Minibinder mutations against a Burkholderiales bacteriophage-related protein

The target was a bacteriophage-related protein from Burkholderiales, possibly a single domain of it.

Target sequence: MITLSVPVRNGRLAVIGQALDAGAAGGLLRLYSAPRPDIGQALAEQVLLAEVRLPQPCMGSLEGGRLVFAPIGQALCRRSGVAAWARLCNSDGRWVADLDAGLPESGAEVELSKLQVFAGGAVNVELAELTE

Starting binder sequence: SEEALKDFIEMFESLEKVIEHNPARYKQYLESMDFEKTLKEYQEEKGVKFSEEEIEEFKKVFEERKKKLLEKVKELEEEENQ

Co-folded model of the target and the binder:
Amino acid sequence: MITLSVPVRNGRLAVIGQALDAGAAGGLLRLYSAPRPDIGQALAEQVLLAEVRLPQPCMGSLEGGRLVFAPIGQALCRRSGVAAWARLCNSDGRWVADLDAGLPESGAEVELSKLQVFAGGAVNVELAELTE
Amino acid sequence: SEEALKDFIEMFESLEKVIEHNPARYKQYLESMDFEKTLKEYQEEKGVKFSEEEIEEFKKVFEERKKKLLEKVKELEEEENQ
């Protein structure tokens, strides 16, 4: 495992933010049911529960090897289920990063107001962050 | 009514998948789930109010499904310890 300086860690996180911001519209945060896929695995049984457009620019702050997203807000739920993980996508809906989702204080990168969601309802994204 | 029951069942089916993949992470969450809170949030989000008969039906399903998942968590924990 290599040890990276803060400027390099920030630079790597900035690449993720730039990928999300690259299109004419902002990127997307999609909430899914379990399981979170392994790298290189296509989605199969996962249910897309909710989707929300990211702000553009999406980065709220980037310092100390930590990217905190600008406020995201409410995601409208299309299906019922339990949110377990999130996918960040560029404006075209293409995969950029997969993150854990959980309640505040869970240690997940995406913090939600609740995990139980119902079709036609909503859930608030309280915080989203990446740490190198 | 039928839509709400479907929503509750789908929620529990989704919860079963998280339990199967990571029972330790979700055990305490499952134990903390509360019918009255879930029902209140559902009714507020959907803009509906259910009859007492409907509520009793939903509660029965909720508690039965929660109990089954808690039993499943115990079985999975016992298998890991053997």

All structures and binding effects here were predicted by computation, not measured in a laboratory.

With the binder mutations Leu15→Lys/Met33→Val, predicted binding suffered badly. Leu15, in the first helix, had rested on target Val82, while Met33, in a loop, only grazed target Gln116. The mutant could not be placed reliably on the target. A charged lysine beside the nonpolar valine was a plausible cause, though the mutations were not separated.

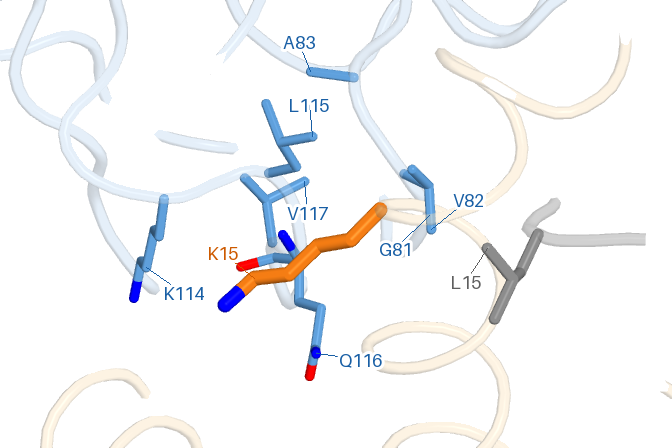
Leu15→Lys, overlaid on the earlier pose near target Val82, Leu115 and Gln116, with the old side chain gray, the new one orange and target residues blue. Here and below, any dashes link polar atoms that lie close in one sampled model; only those that persist from model to model count as bonds in the text.

Met11→Phe/Tyr42→Phe was a probable improvement and became the template, the best design so far and the basis for further mutants. In the first helix, Phe11 kept methionine's contacts with target Val82, Gln116 and Phe118 and added Gly81. In the third, Phe42 lay against target Phe118 as tyrosine had. Binder Glu41 gained a salt bridge to target Lys114 and a hydrogen bond to Gln116, although some packing elsewhere was lost. A broad ring at 11 may have covered this mostly nonpolar patch better, but either mutation could have been responsible.

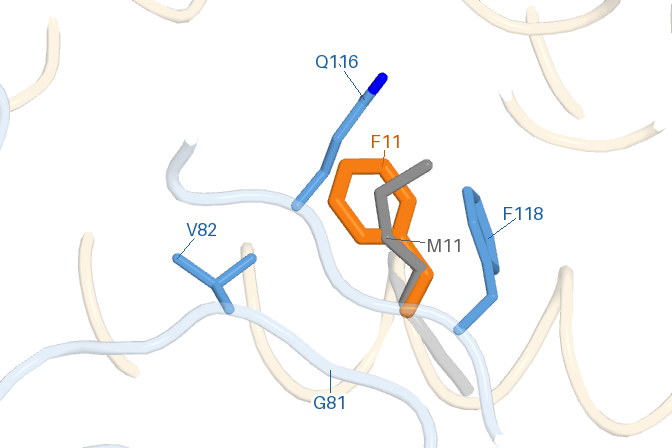
Met11→Phe with target Gly81, Val82, Gln116 and Phe118.

The verdict on binder Glu45→Asp was strongly stabilizing for predicted binding, and it became the template. This third-helix residue kept its salt bridge to target Lys114 and its packing against Phe118 and Gly121. It gave up a hydrogen bond to the Phe118 backbone, and binder Glu41 left Lys114. These contacts did not explain the gain, though a shorter acid may have made the same bridge with less flexibility to lose.

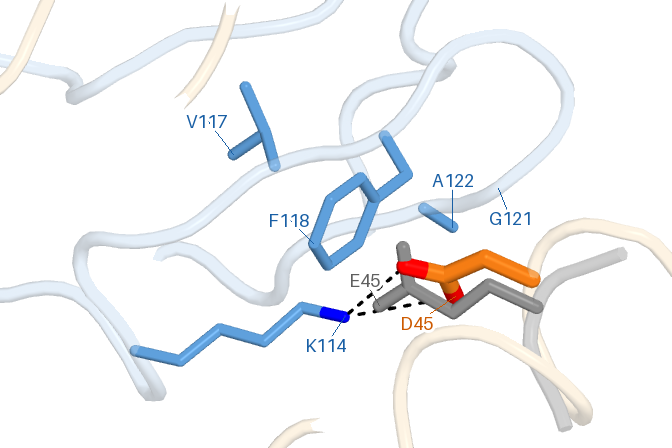
Binder Glu45→Asp with target Lys114, Phe118 and Gly121.

Following Phe11→Tyr/Asp45→Gln, the modelled complex showed impaired binding. Tyr11 kept its packing and added a hydrogen bond to target Gln116. Gln45 bonded to the target backbone at Gln116, Phe118 and Gly121 but could not form the salt bridge to Lys114, which passed to binder Glu41. Binder Arg25 also lost its bridge to target Asp100. The new hydrogen bonds apparently did not repay the lost charge pairing or the cost of a hydroxyl in a nonpolar patch.

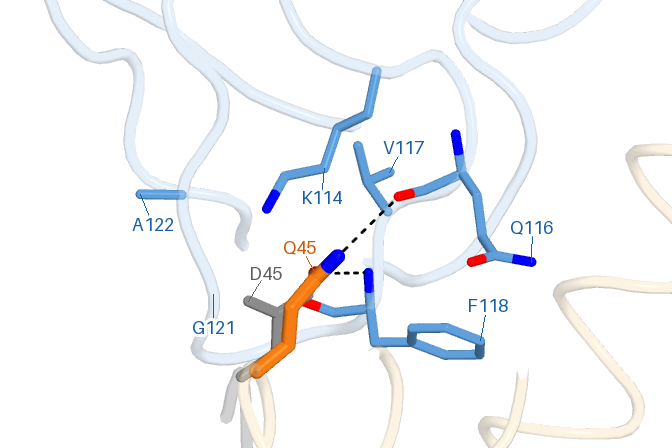
Asp45→Gln with target Lys114, Gln116, Phe118 and Gly121.

Compared with the template, Phe11→Gln was computed to be strongly negative for binding. Glutamine gained a hydrogen bond to target Gln116 but no longer reached Val82. Binder Phe8 came away from target Phe118, and binder Glu41 lost its bond to Gln116. This single mutation suggested that nonpolar bulk at 11 was worth more than a polar partner for Gln116.

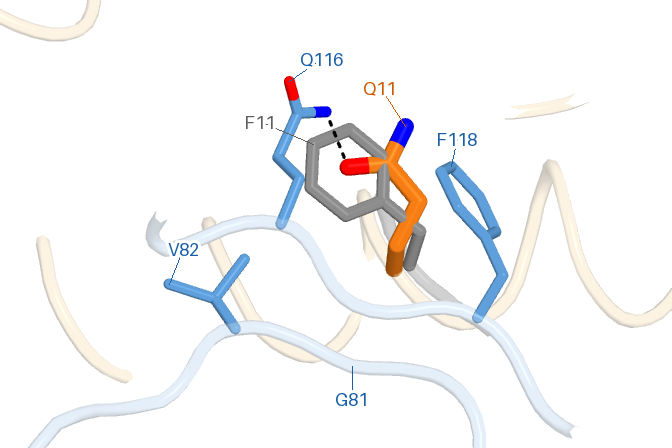
Phe11→Gln with target Gly81, Val82, Gln116 and Phe118.

Thr38→Ala/Glu41→Tyr made for an essentially unchanged binder in the prediction and was not kept. Both positions lay in the third helix. Thr38 had only brushed the target, whereas Ala38 made a backbone hydrogen bond with target Gln116. Tyr41 exchanged glutamate's hydrogen bond to that residue for packing against it and Lys114, perhaps an even trade.

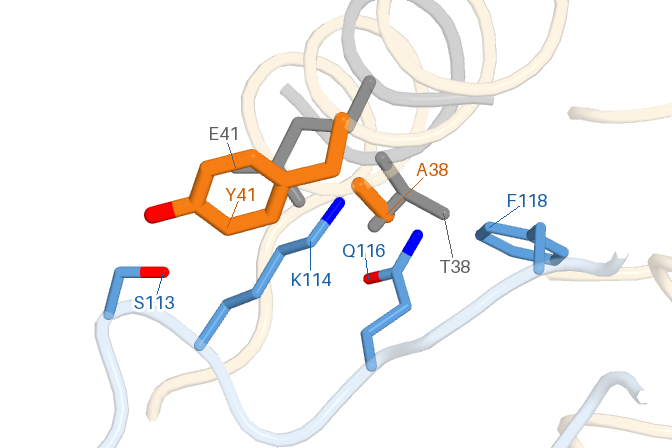
Thr38→Ala/Glu41→Tyr with target Lys114, Gln116 and Phe118.

With Leu15→Phe/Glu41→Gln, predicted binding improved, and this mutant became the template. Phe15 sat on target Val82 as leucine had. Gln41 retained the hydrogen bond to target Gln116, added one to its backbone, and packed against Lys114, Gln116 and Phe118. Binder Lys17 reached target Ala34, while binder Phe8 left Phe118. An amide can donate hydrogen bonds as well as accept them, which may have suited position 41, but the larger ring at 15 could also have contributed.

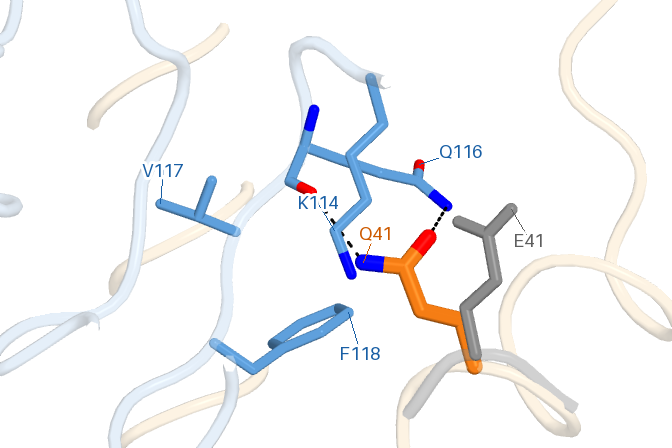
Glu41→Gln with target Lys114, Gln116 and Phe118.

Val18→Ala/Leu70→Gln was a probable wash, and the template stayed. In the first helix, Val18 had packed against target Ala34 and Val82, which the smaller alanine scarcely reached. Position 70, in the fourth helix, had no lasting target contact in either form. Binder Phe8 returned to target Phe118, possibly offsetting the loss.

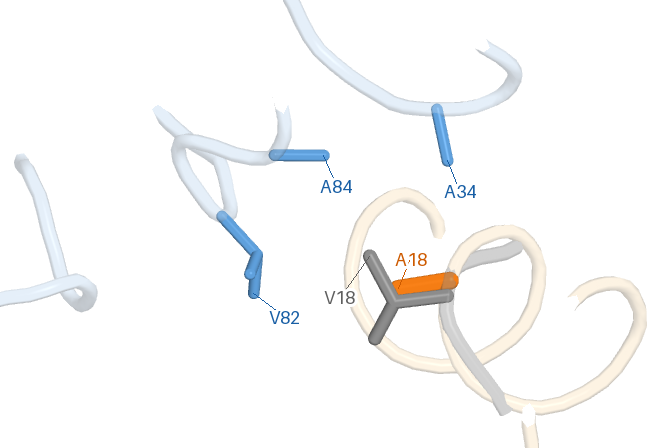
Val18→Ala with target Ala34, Val82 and Ala84.

The verdict on Phe15→Asn/Arg25→Gln was strongly destabilizing for predicted binding. Asn15 still touched target Val82 but offered it a small polar group. Arg25, in the second helix, had formed a salt bridge with target Asp100 and a hydrogen bond to the Ala101 backbone, and the shorter, neutral glutamine kept neither. Binder Lys17 and Gln41 also lost contacts. Either mutation could have done the damage.

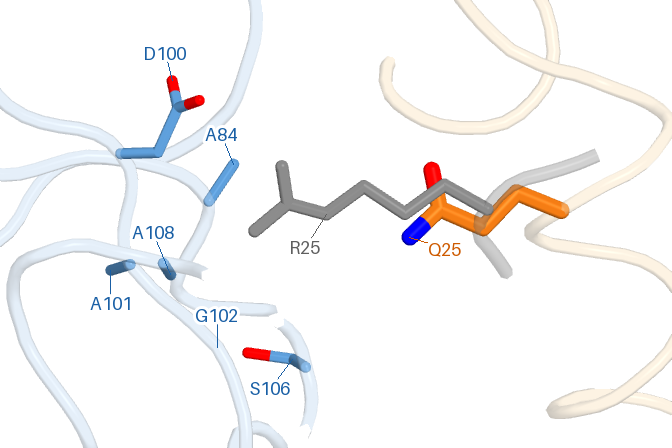
Arg25→Gln with target Asp100, Ala101 and Gly102.

Following Val18→Ala alone, the modelled complex showed about the same binding, so valine stayed. Contact with target Ala34 and Val82 again faded, and binder Lys17 left Ala34. With no accompanying mutation to mask a loss, valine's packing appeared dispensable.

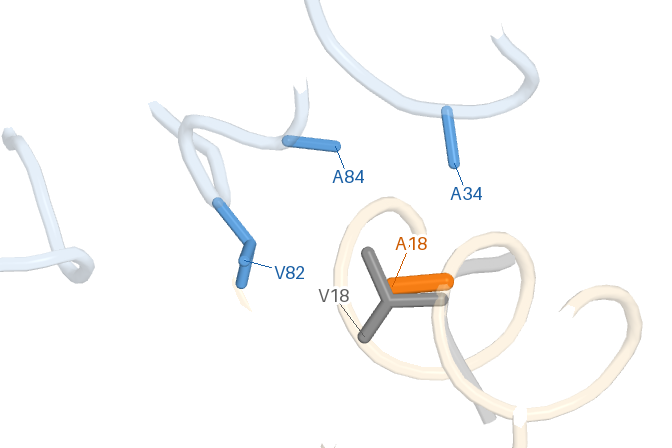
Val18→Ala as a single mutation, with target Ala34, Val82 and Ala84.

Relative to the template, His21→Phe/Tyr26→Lys was computed to be strongly negative for binding. Phe21, in the first helix, lay on target Pro35 as histidine had. Tyr26, in the second, had rested on target Leu115, but lysine found no stable partner. Binder Tyr29 left target Leu103, and binder Gln41 loosened from Gln116. The contacts pointed to lost hydrophobic packing around 26, without clearing Phe21.

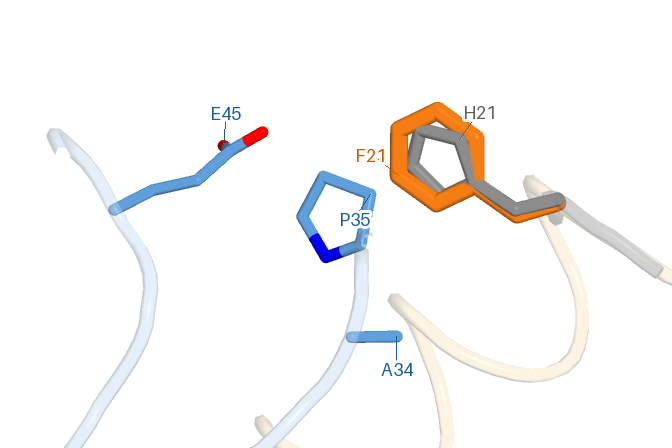
His21→Phe with target Ala34, Pro35 and Glu45.

Tyr26→His/Asp45→Leu made for a far worse predicted binder. The mutant had no dependable binding pose, so its contacts were unknown. Leucine could not have paired with target Lys114 as Asp45 did, and histidine offered less nonpolar surface for target Leu115, either of which might have mattered.

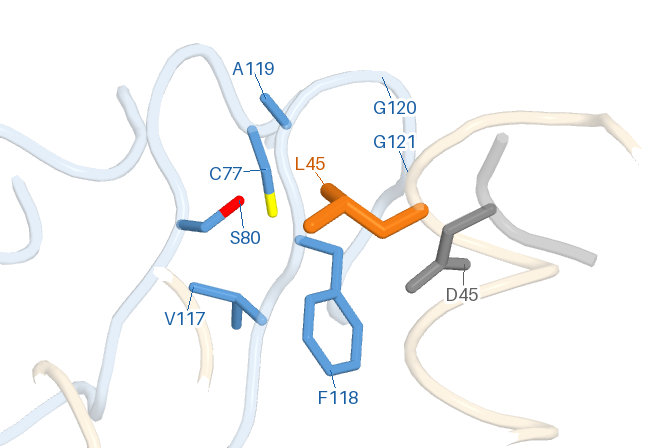
Asp45→Leu, overlaid on the earlier pose near target Val117, Phe118 and Gly121.

With Asp7→His, predicted binding suffered severely, and the mutant's position on the target was uncertain. In the template this first-helix aspartate only skimmed target Ser80, Phe118 and Ala119, so its contacts did not account for the result. The added bulk or lost charge may have been responsible.

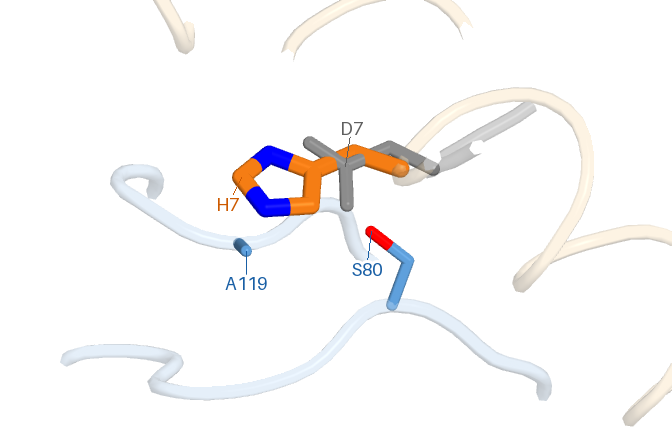
Asp7→His with target Ser80 and Ala119.

Tyr29→Glu was a probable wash and was not carried forward. In the second helix, tyrosine had packed against target Leu103 and Leu115 and bonded to the Gln116 backbone. Glutamate instead packed against Gln116 and bonded to its side chain. Binder Gln41 lost some contact with target Lys114 and Gln116, while binder Phe8 and Thr38 settled onto Phe118. The rearrangement seemed to compensate for the missing ring.

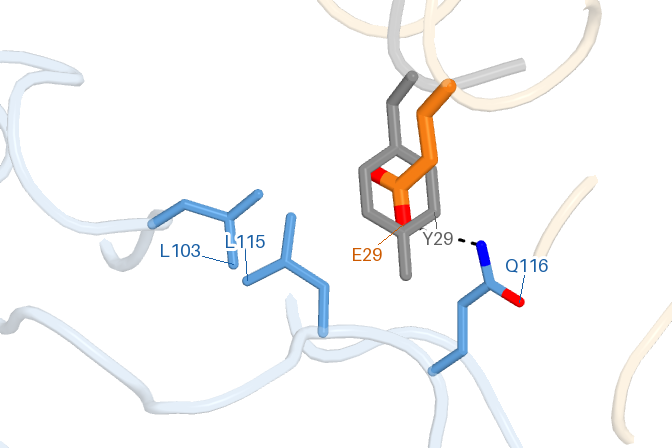
Tyr29→Glu with target Leu103, Leu115 and Gln116.

The verdict on Ala24→Lys was neutral for predicted binding, and the template stayed. Neither side chain at this second-helix position held contact with the target, so the added charge presumably faced solvent.

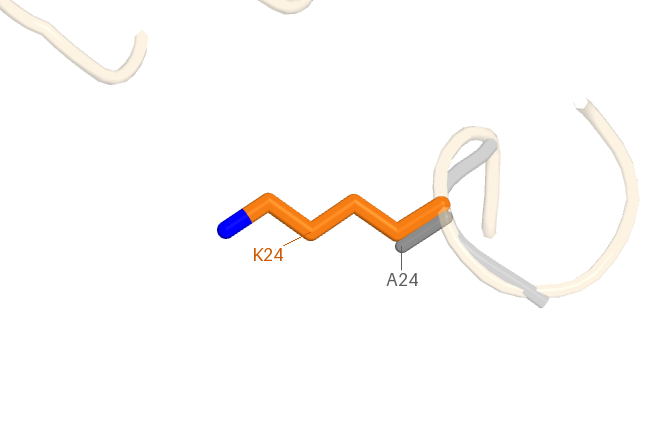
Ala24→Lys, with no target residue close enough to be drawn.

Following Val18→Ser/Tyr26→Phe, the modelled complex showed greatly impaired binding. Ser18 made only glancing contact with target Ala34, Val82 and Ala84, and Phe26 no longer sat firmly on Leu115. Binder Lys17 left target Ala34, though binder Arg25 gained a hydrogen bond to the Ala84 backbone. Since alanine was tolerated at 18, the likelier causes were serine's polarity or the loss of the tyrosine hydroxyl.

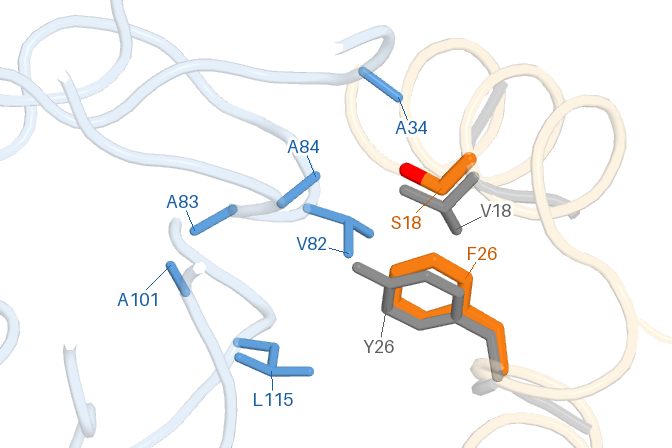
Val18→Ser/Tyr26→Phe with target Ala34, Val82, Ala84 and Leu115.

The best design overall carried Met11→Phe/Leu15→Phe/Glu41→Gln/Tyr42→Phe/Glu45→Asp. It was predicted to bind far better than the starting design, with a confidently modelled interface.

Final binder sequence: SEEALKDFIEFFESFEKVIEHNPARYKQYLESMDFEKTLKQFQEDKGVKFSEEEIEEFKKVFEERKKKLLEKVKELEEEENQ

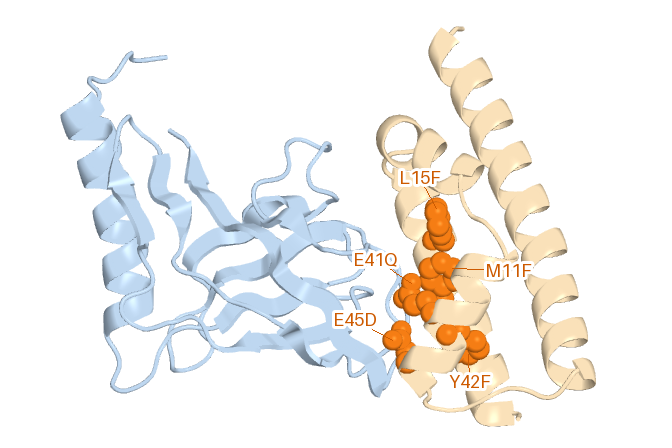
The final complex, with the target pale blue, the binder pale orange and side chains that differ from the start as orange spheres.

The predictions favored nonpolar cover for target Gly81, Val82 and Phe118, supplied by phenylalanines at binder positions 11, 15 and 42. They also favored a short acid at binder 45 for target Lys114, and glutamine at binder 41 beside target Gln116. Among these choices, only Asp45 and the advantage of Phe11 over glutamine were shown by single mutations. The favored design retained Arg25 opposite target Asp100 and Tyr26 on target Leu115. Every mutant that replaced either fared far worse, although each carried a second mutation.

The predictions argued against polar side chains at binder 11 and 15, removing the charge at 45, and histidine at 7. They tolerated alanine at 18, lysine at 24 and glutamate at 29. Extra hydrogen bonds did not rescue mutants that gave up nonpolar packing at 11 or the salt bridge at 45.